# Reading a nanobody interface on elongation factor 1-beta

The starting design was a 120-residue nanobody (VHH) positioned against elongation factor 1-beta from a Thermoplasmata archaeon. Every structure and outcome here was computed, so all statements about binding are predictions and none is a measurement.

Target sequence: MGEVVALIRVMPKDILDEAGMEKLKSRIEGRIKEPARLERMEVKDIAFGIKAINVTVVVPDAAGGADLVAESLSKIDEVESAEVVDVGRL

Starting binder: QVQLQESGGGLVQAGGSLRLSCAASGSLDRNALMGWYRQAPGKEREFVAGIFGTRITNYADSVKGRFTISRDNDTVYLQMNSLKPEDTAVYYCAAVGLTSRGDSPDDAYWGQGTQVTVSS

Residues are numbered sequentially along each chain, without an antibody numbering scheme.

The binder sat across several target strands and two loops. Its L33, Y37, F47 and A94 gathered around target F48, and L33 also reached target I46, A47 and I50. In CDR1, N31 hydrogen-bonded to target E83. In CDR2, F52 rested on target M11, R55 formed a salt bridge with target E80, and I56 and N58 met the target loops. CDR3 touched target A47 and R9 and made backbone hydrogen bonds with target V85 and D86. This design was the first lead.

## 1. M34->F + R55->Y + I56->M

When these mutations entered the binder, predicted affinity fell. The lead was kept.

M34 had only grazed target F48, while R55 had paired with target E80 and I56 had lain against target K13 and E80. Tyrosine cannot form a salt bridge, but with no reliable pose for the variant, the loss could not be traced to one mutation.

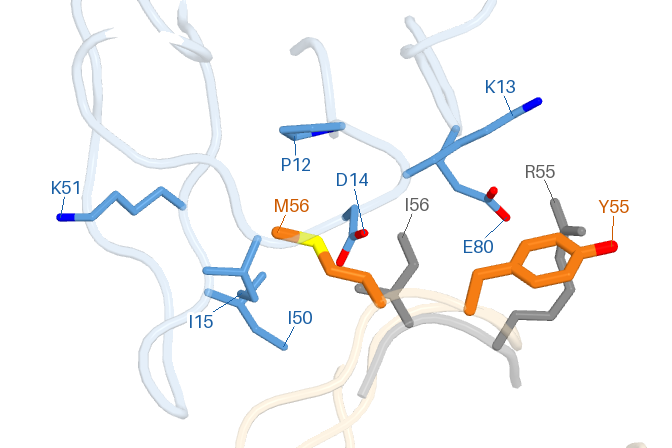
Binder I56->M and R55->Y near target K13, D14 and E80, with old side chains gray, new ones orange and target residues blue. Each close-up shows one of several predicted models, with close polar atoms joined by dashes; the discussion ignores those that don't recur across predictions.

## 2. V96->W + S100->Y

For this pair, modelled binding moved sharply downward, and the lead stood.

V96 had rested on target A47, and S100 had bonded backbone to backbone with target D86. Two large rings may have crowded CDR3, although the new contacts could not be modelled reliably.

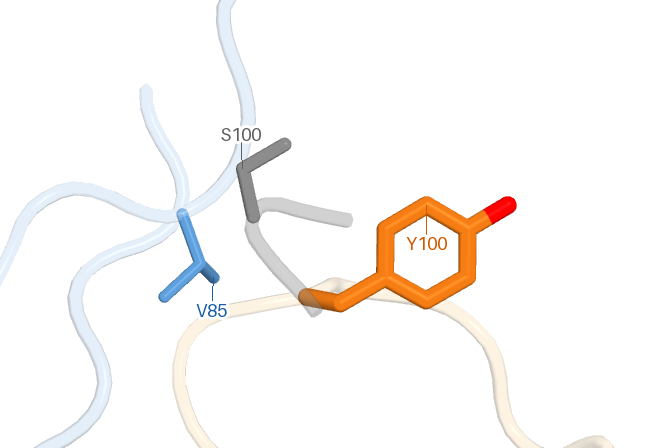
Binder S100->Y beside target V85.

## 3. N58->D + S100->R

Introducing these mutations greatly decreased predicted affinity, so neither was retained.

N58 had touched target I15 and hydrogen-bonded to the backbone of target F48. Aspartate would put a charge in these largely nonpolar surroundings. The pose was uncertain, however, and R100 could also have contributed.

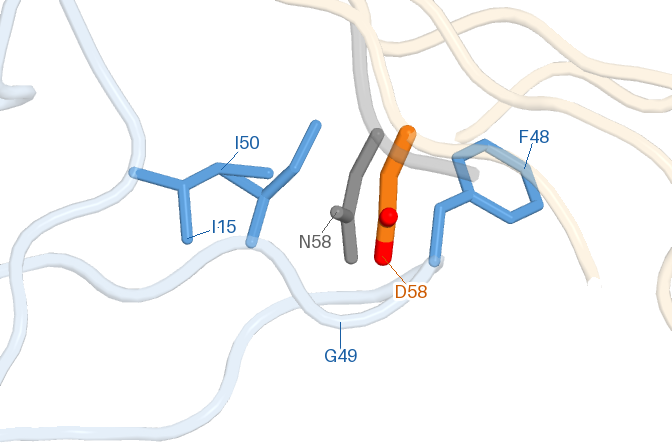
Binder N58->D with target I15, F48, G49 and I50.

## 4. G102->S

With this mutation, the binder was expected to bind about as well as the current lead, which stayed.

G102 had no stable contact, and serine only brushed target L7 and R9. Binder F52 gained contact with target E80, and T99 a backbone hydrogen bond to target R9, without a net benefit.

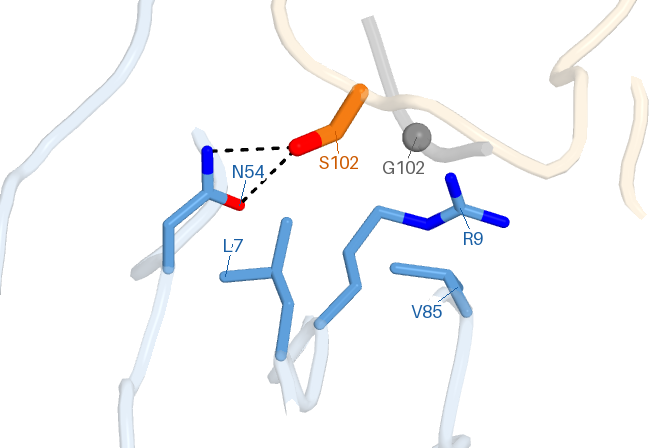
Binder G102->S near target L7, R9 and V85.

## 5. N31->D + G50->N

When both changes were made, computed affinity dropped steeply. Both were discarded.

Aspartate would place a negative charge beside target E83, the former hydrogen-bond partner of N31. G50 had lightly touched target F48 and I50, where there may be little room for a side chain. No dependable pose emerged to test either explanation.

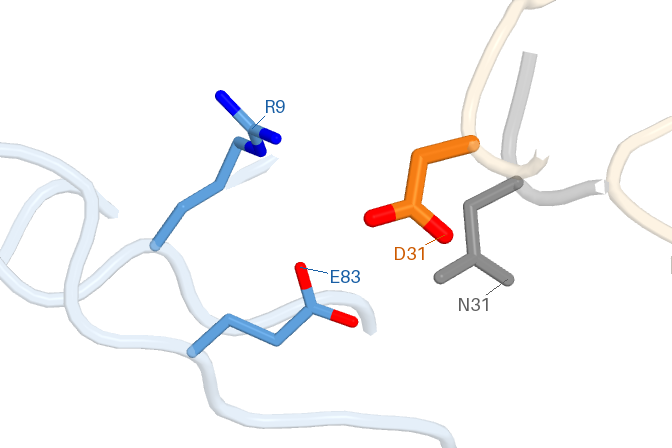
Binder N31->D with target R9 and E83, the variant overlaid on the earlier design's pose.

## 6. N58->M

This single mutation sent predicted binding far downward and was dropped.

The variant could not be placed with confidence. Methionine is longer than asparagine and lacks the amide that can bond to the target F48 backbone. Position 58 therefore seemed to need a compact polar group, despite its hydrophobic neighbor, target I15.

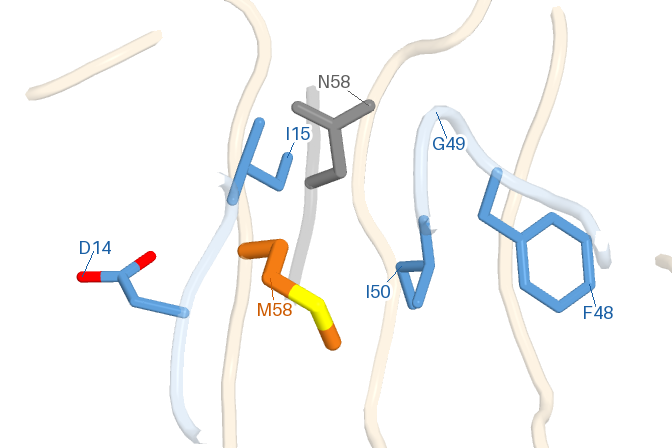
Binder N58->M with target I15, F48 and I50.

## 7. L33->Y + L98->V + G102->P

Introducing this trio greatly lowered modelled affinity, leaving the lead unchanged.

L33 had nestled among target I46, A47, F48 and I50, where tyrosine might not fit. Valine shortened the side chain that had lain on target R9, and proline restricted the backbone at a position with no stable contact. Without a trustworthy pose, these effects could not be separated.

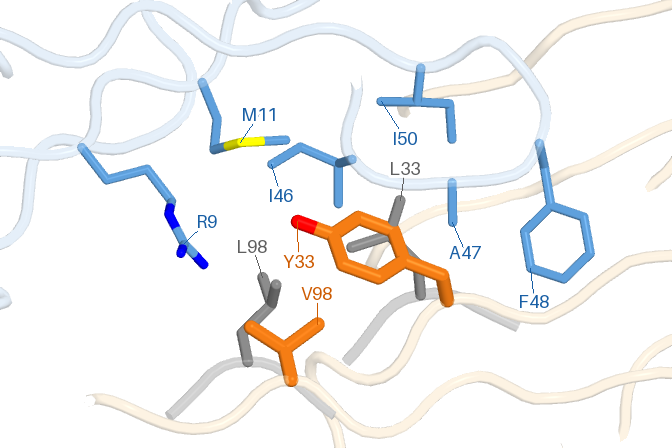
Binder L33->Y and L98->V with target R9, I46, A47, F48 and I50.

## 8. G35->W + I56->Y

With this pair in place, the binder was predicted to bind much more weakly. The lead remained.

G35 had sat at the edge of contact with target F48, so tryptophan plausibly intruded on that residue's space. Tyrosine also added bulk where I56 had met target K13 and E80. The variant's own contacts were unresolved.

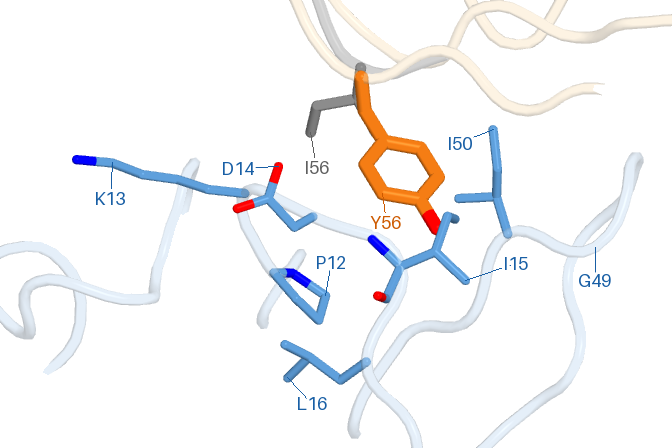
Binder I56->Y near target K13, D14, I15 and I50, the variant overlaid on the earlier design's pose.

## 9. T99->V + G102->N

When these mutations were added, predicted affinity held roughly steady, and they were not adopted.

T99 had skimmed target R9 and V85, and neither new residue made a lasting contact. Binder F52 gained target E80 and V96 gained target F48, while R55 lost its salt bridge to target E80. That bridge appeared replaceable.

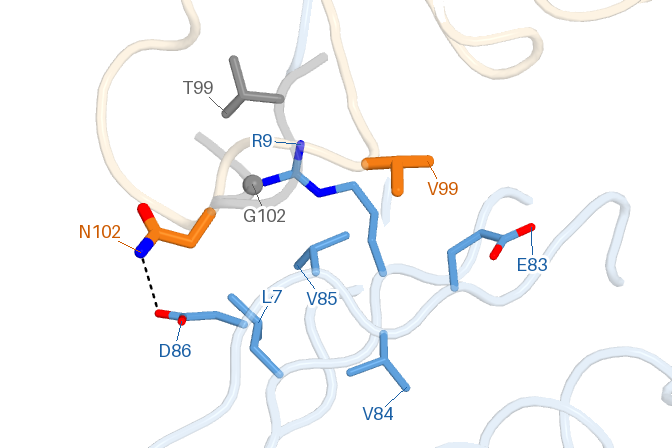
Binder T99->V and G102->N near target R9, E83 and V85.

## 10. V96->L + R101->I

The computed direction for binding was downward, so the lead was kept.

V96 had contacted target A47, and R101 had bonded to target V85 through its backbone. Isoleucine could in principle keep such a bond, so the old contacts offered no clear explanation, and the new pose was unreliable.

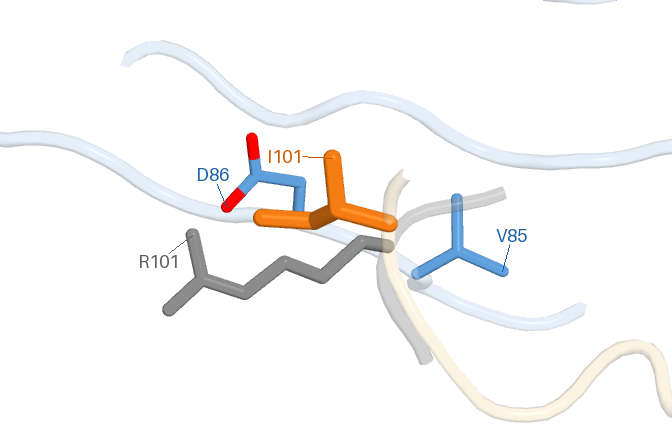
Binder R101->I beside target V85 and D86.

## 11. N58->H + L98->Q

Introducing this pair decreased predicted affinity, and it was set aside.

Histidine can hydrogen-bond, but its ring may not reproduce asparagine's fit against the target F48 backbone. Glutamine also made the residue lying on target R9 more polar. The pose was uncertain, and either could have been responsible.

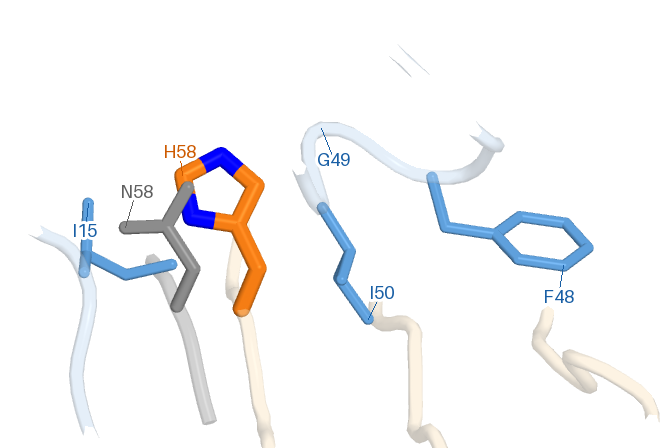
Binder N58->H with target I15, F48 and I50.

## 12. I51->P

With this proline, the binder was expected to bind far worse, and the lead stood.

I51 had made only marginal contact with target I50, and the variant had no convincing pose. Proline lacks a backbone NH, so it may have disrupted the strand that supports CDR2.

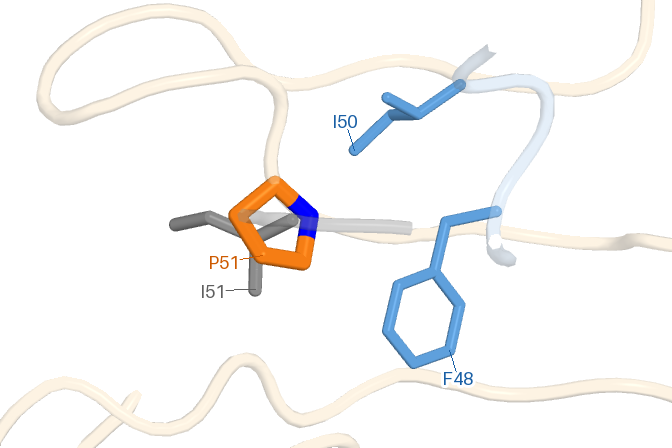
Binder I51->P near target F48 and I50.

## 13. I56->L + D103->A

When these mutations went in, predicted affinity rose. The variant became the current lead.

I56 had touched target K13 and E80, whereas L56 lay along target P12, K13, D14, I15 and I50. Leucine branches farther from the backbone, which may have suited this loop. D103 had no stable partner, but A103 met hydrophobic target I46. Either mutation could have helped. The accompanying shifts at binder F52, V96 and R55 matched those in variant 9, so they probably did not explain the gain.

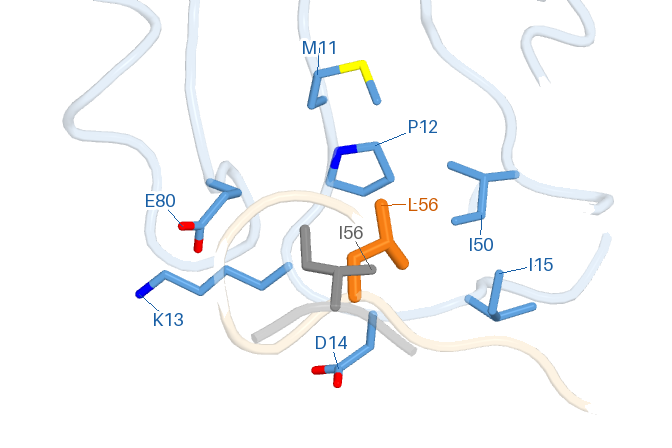
Binder I56->L with target P12, K13, D14, I15, I50 and E80.

## 14. G53->T

Modelled binding moved in neither direction to any clear degree, and glycine was retained.

T53 hydrogen-bonded to target E80, which G53 had only brushed. An exposed hydrogen bond competes with water, which may explain why this one added so little.

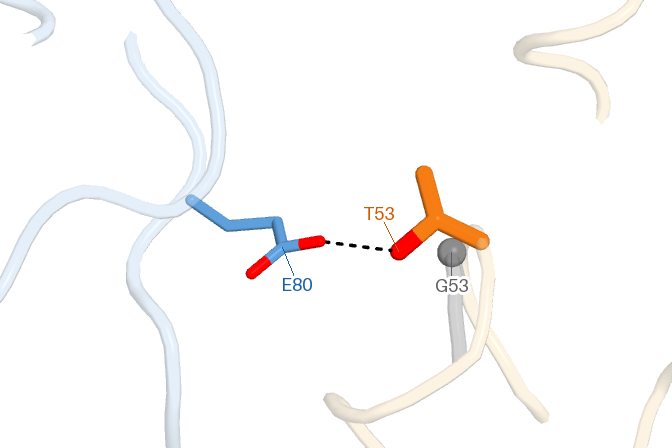
Binder G53->T beside target E80.

## 15. F52->S + G53->M

Introducing these mutations sharply reduced predicted affinity. The current lead stayed.

F52 had covered target M11 and E80, which serine is too small to do. No reliable pose was obtained. Position 53 had tolerated threonine, making the lost ring the likelier cause, although the longer methionine could not be excluded.

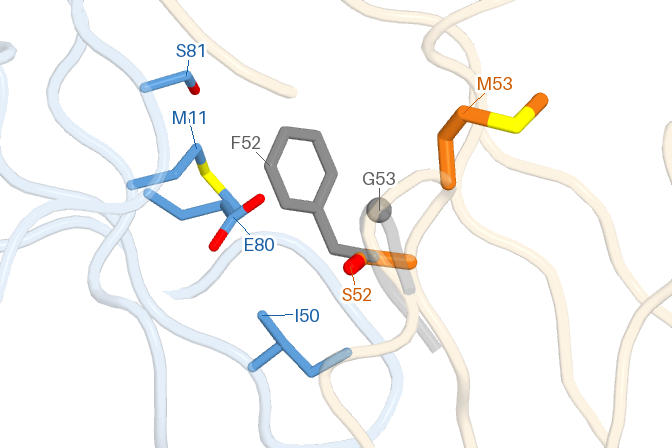
Binder F52->S and G53->M with target M11, E80 and S81.

## 16. R101->P

With this proline, the binder was expected to bind better, and it became the current lead.

In the previous lead, R101 had only grazed target V85. P101 rested on target D86, and the backbones of binder residues 98, 100 and 101 all hydrogen-bonded to target R9. Binder F52 also reached target S81, while A94 and V96 lost contacts with the target A47–F48 patch. Proline may have held CDR3 in a shape that presented its carbonyls to the arginine, something isoleucine would not enforce.

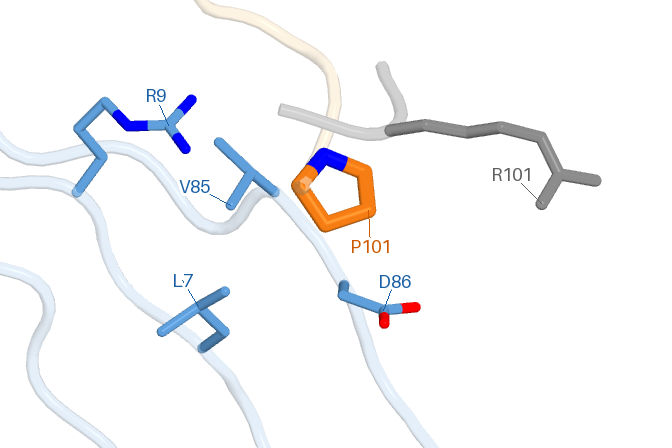
Binder R101->P with target R9, V85 and D86.

## 17. D29->S + G97->D + T99->L

When all three were added, computed affinity rose, and they were carried forward.

Positions 29 and 97 had no stable target contact before or after. T99 had skimmed target R9 and V85, whereas the longer L99 lay against target E83. This was the visible change, but indirect effects of the other two remained possible.

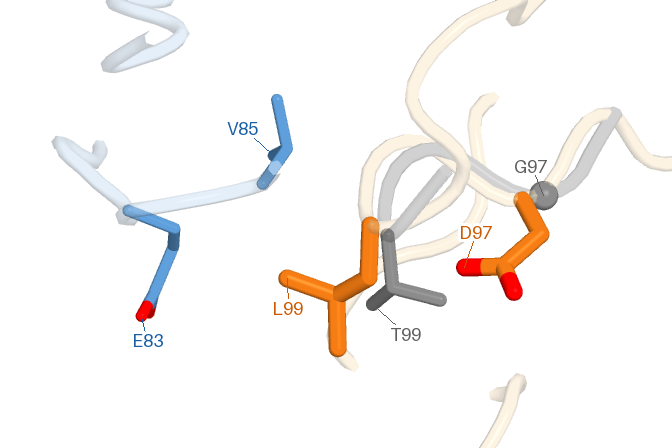
Binder T99->L and G97->D with target E83 and V85.

## 18. T54->P + P105->I

Predicted binding moved upward with this pair, which gave the new lead.

T54 had no stable contact, while P54 rested on target E80. P105 had touched target I46 and A47. I105 kept A47 and bonded backbone to backbone with I46, plausibly using the NH that proline lacks. Binder R55 also gained target D14, and A94 regained target F48. Neither mutation was tested alone.

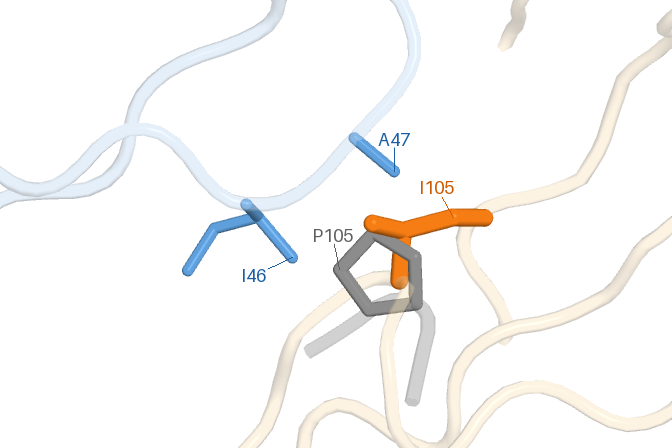
Binder P105->I with target I46 and A47.

## What the target favored

Variant 18 was the best design overall, with a confidently modelled interface and much stronger predicted binding than the start. It carried D29->S + T54->P + I56->L + G97->D + T99->L + R101->P + D103->A + P105->I.

Final binder: QVQLQESGGGLVQAGGSLRLSCAASGSLSRNALMGWYRQAPGKEREFVAGIFGPRLTNYADSVKGRFTISRDNDTVYLQMNSLKPEDTAVYYCAAVDLLSPGASIDDAYWGQGTQVTVSS

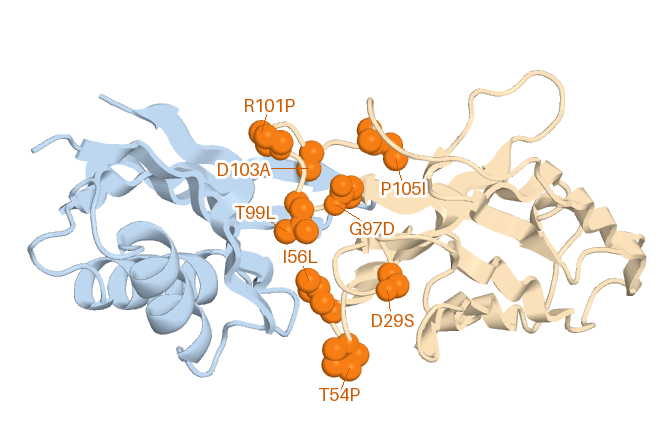
The final complex, with the target pale blue, the binder pale orange and side chains that differ from the start as orange spheres.

The predictions favored a hydrophobic enclosure for target F48, built from binder L33, Y37, F47 and A94, with the nearby glycines at 35 and 50 left small. In CDR2, they favored an aromatic residue at 52 over target M11, leucine at 56 along the target P12–I15 loop, and asparagine at 58 for the target F48 backbone. Binder P54 lay on target E80, and R55 ended in a salt bridge with target D14.

In CDR3, backbone shape appeared to matter as much as side-chain chemistry. The favored design had proline at 101, with three backbone positions bonding to target R9, leucines at 98 and 99, and isoleucine at 105 offering its backbone to target I46. Small polar residues at binder 53 and 102 made little difference.

The clearest changes to avoid, each predicted to be harmful on its own, were methionine at binder 58 and proline at 51. Evidence from combined mutations also argued, less firmly, against shrinking F52, placing an acid at 31 beside target E83, or adding bulk at 33, 35, 50 or 96 around the target A47–F48 patch.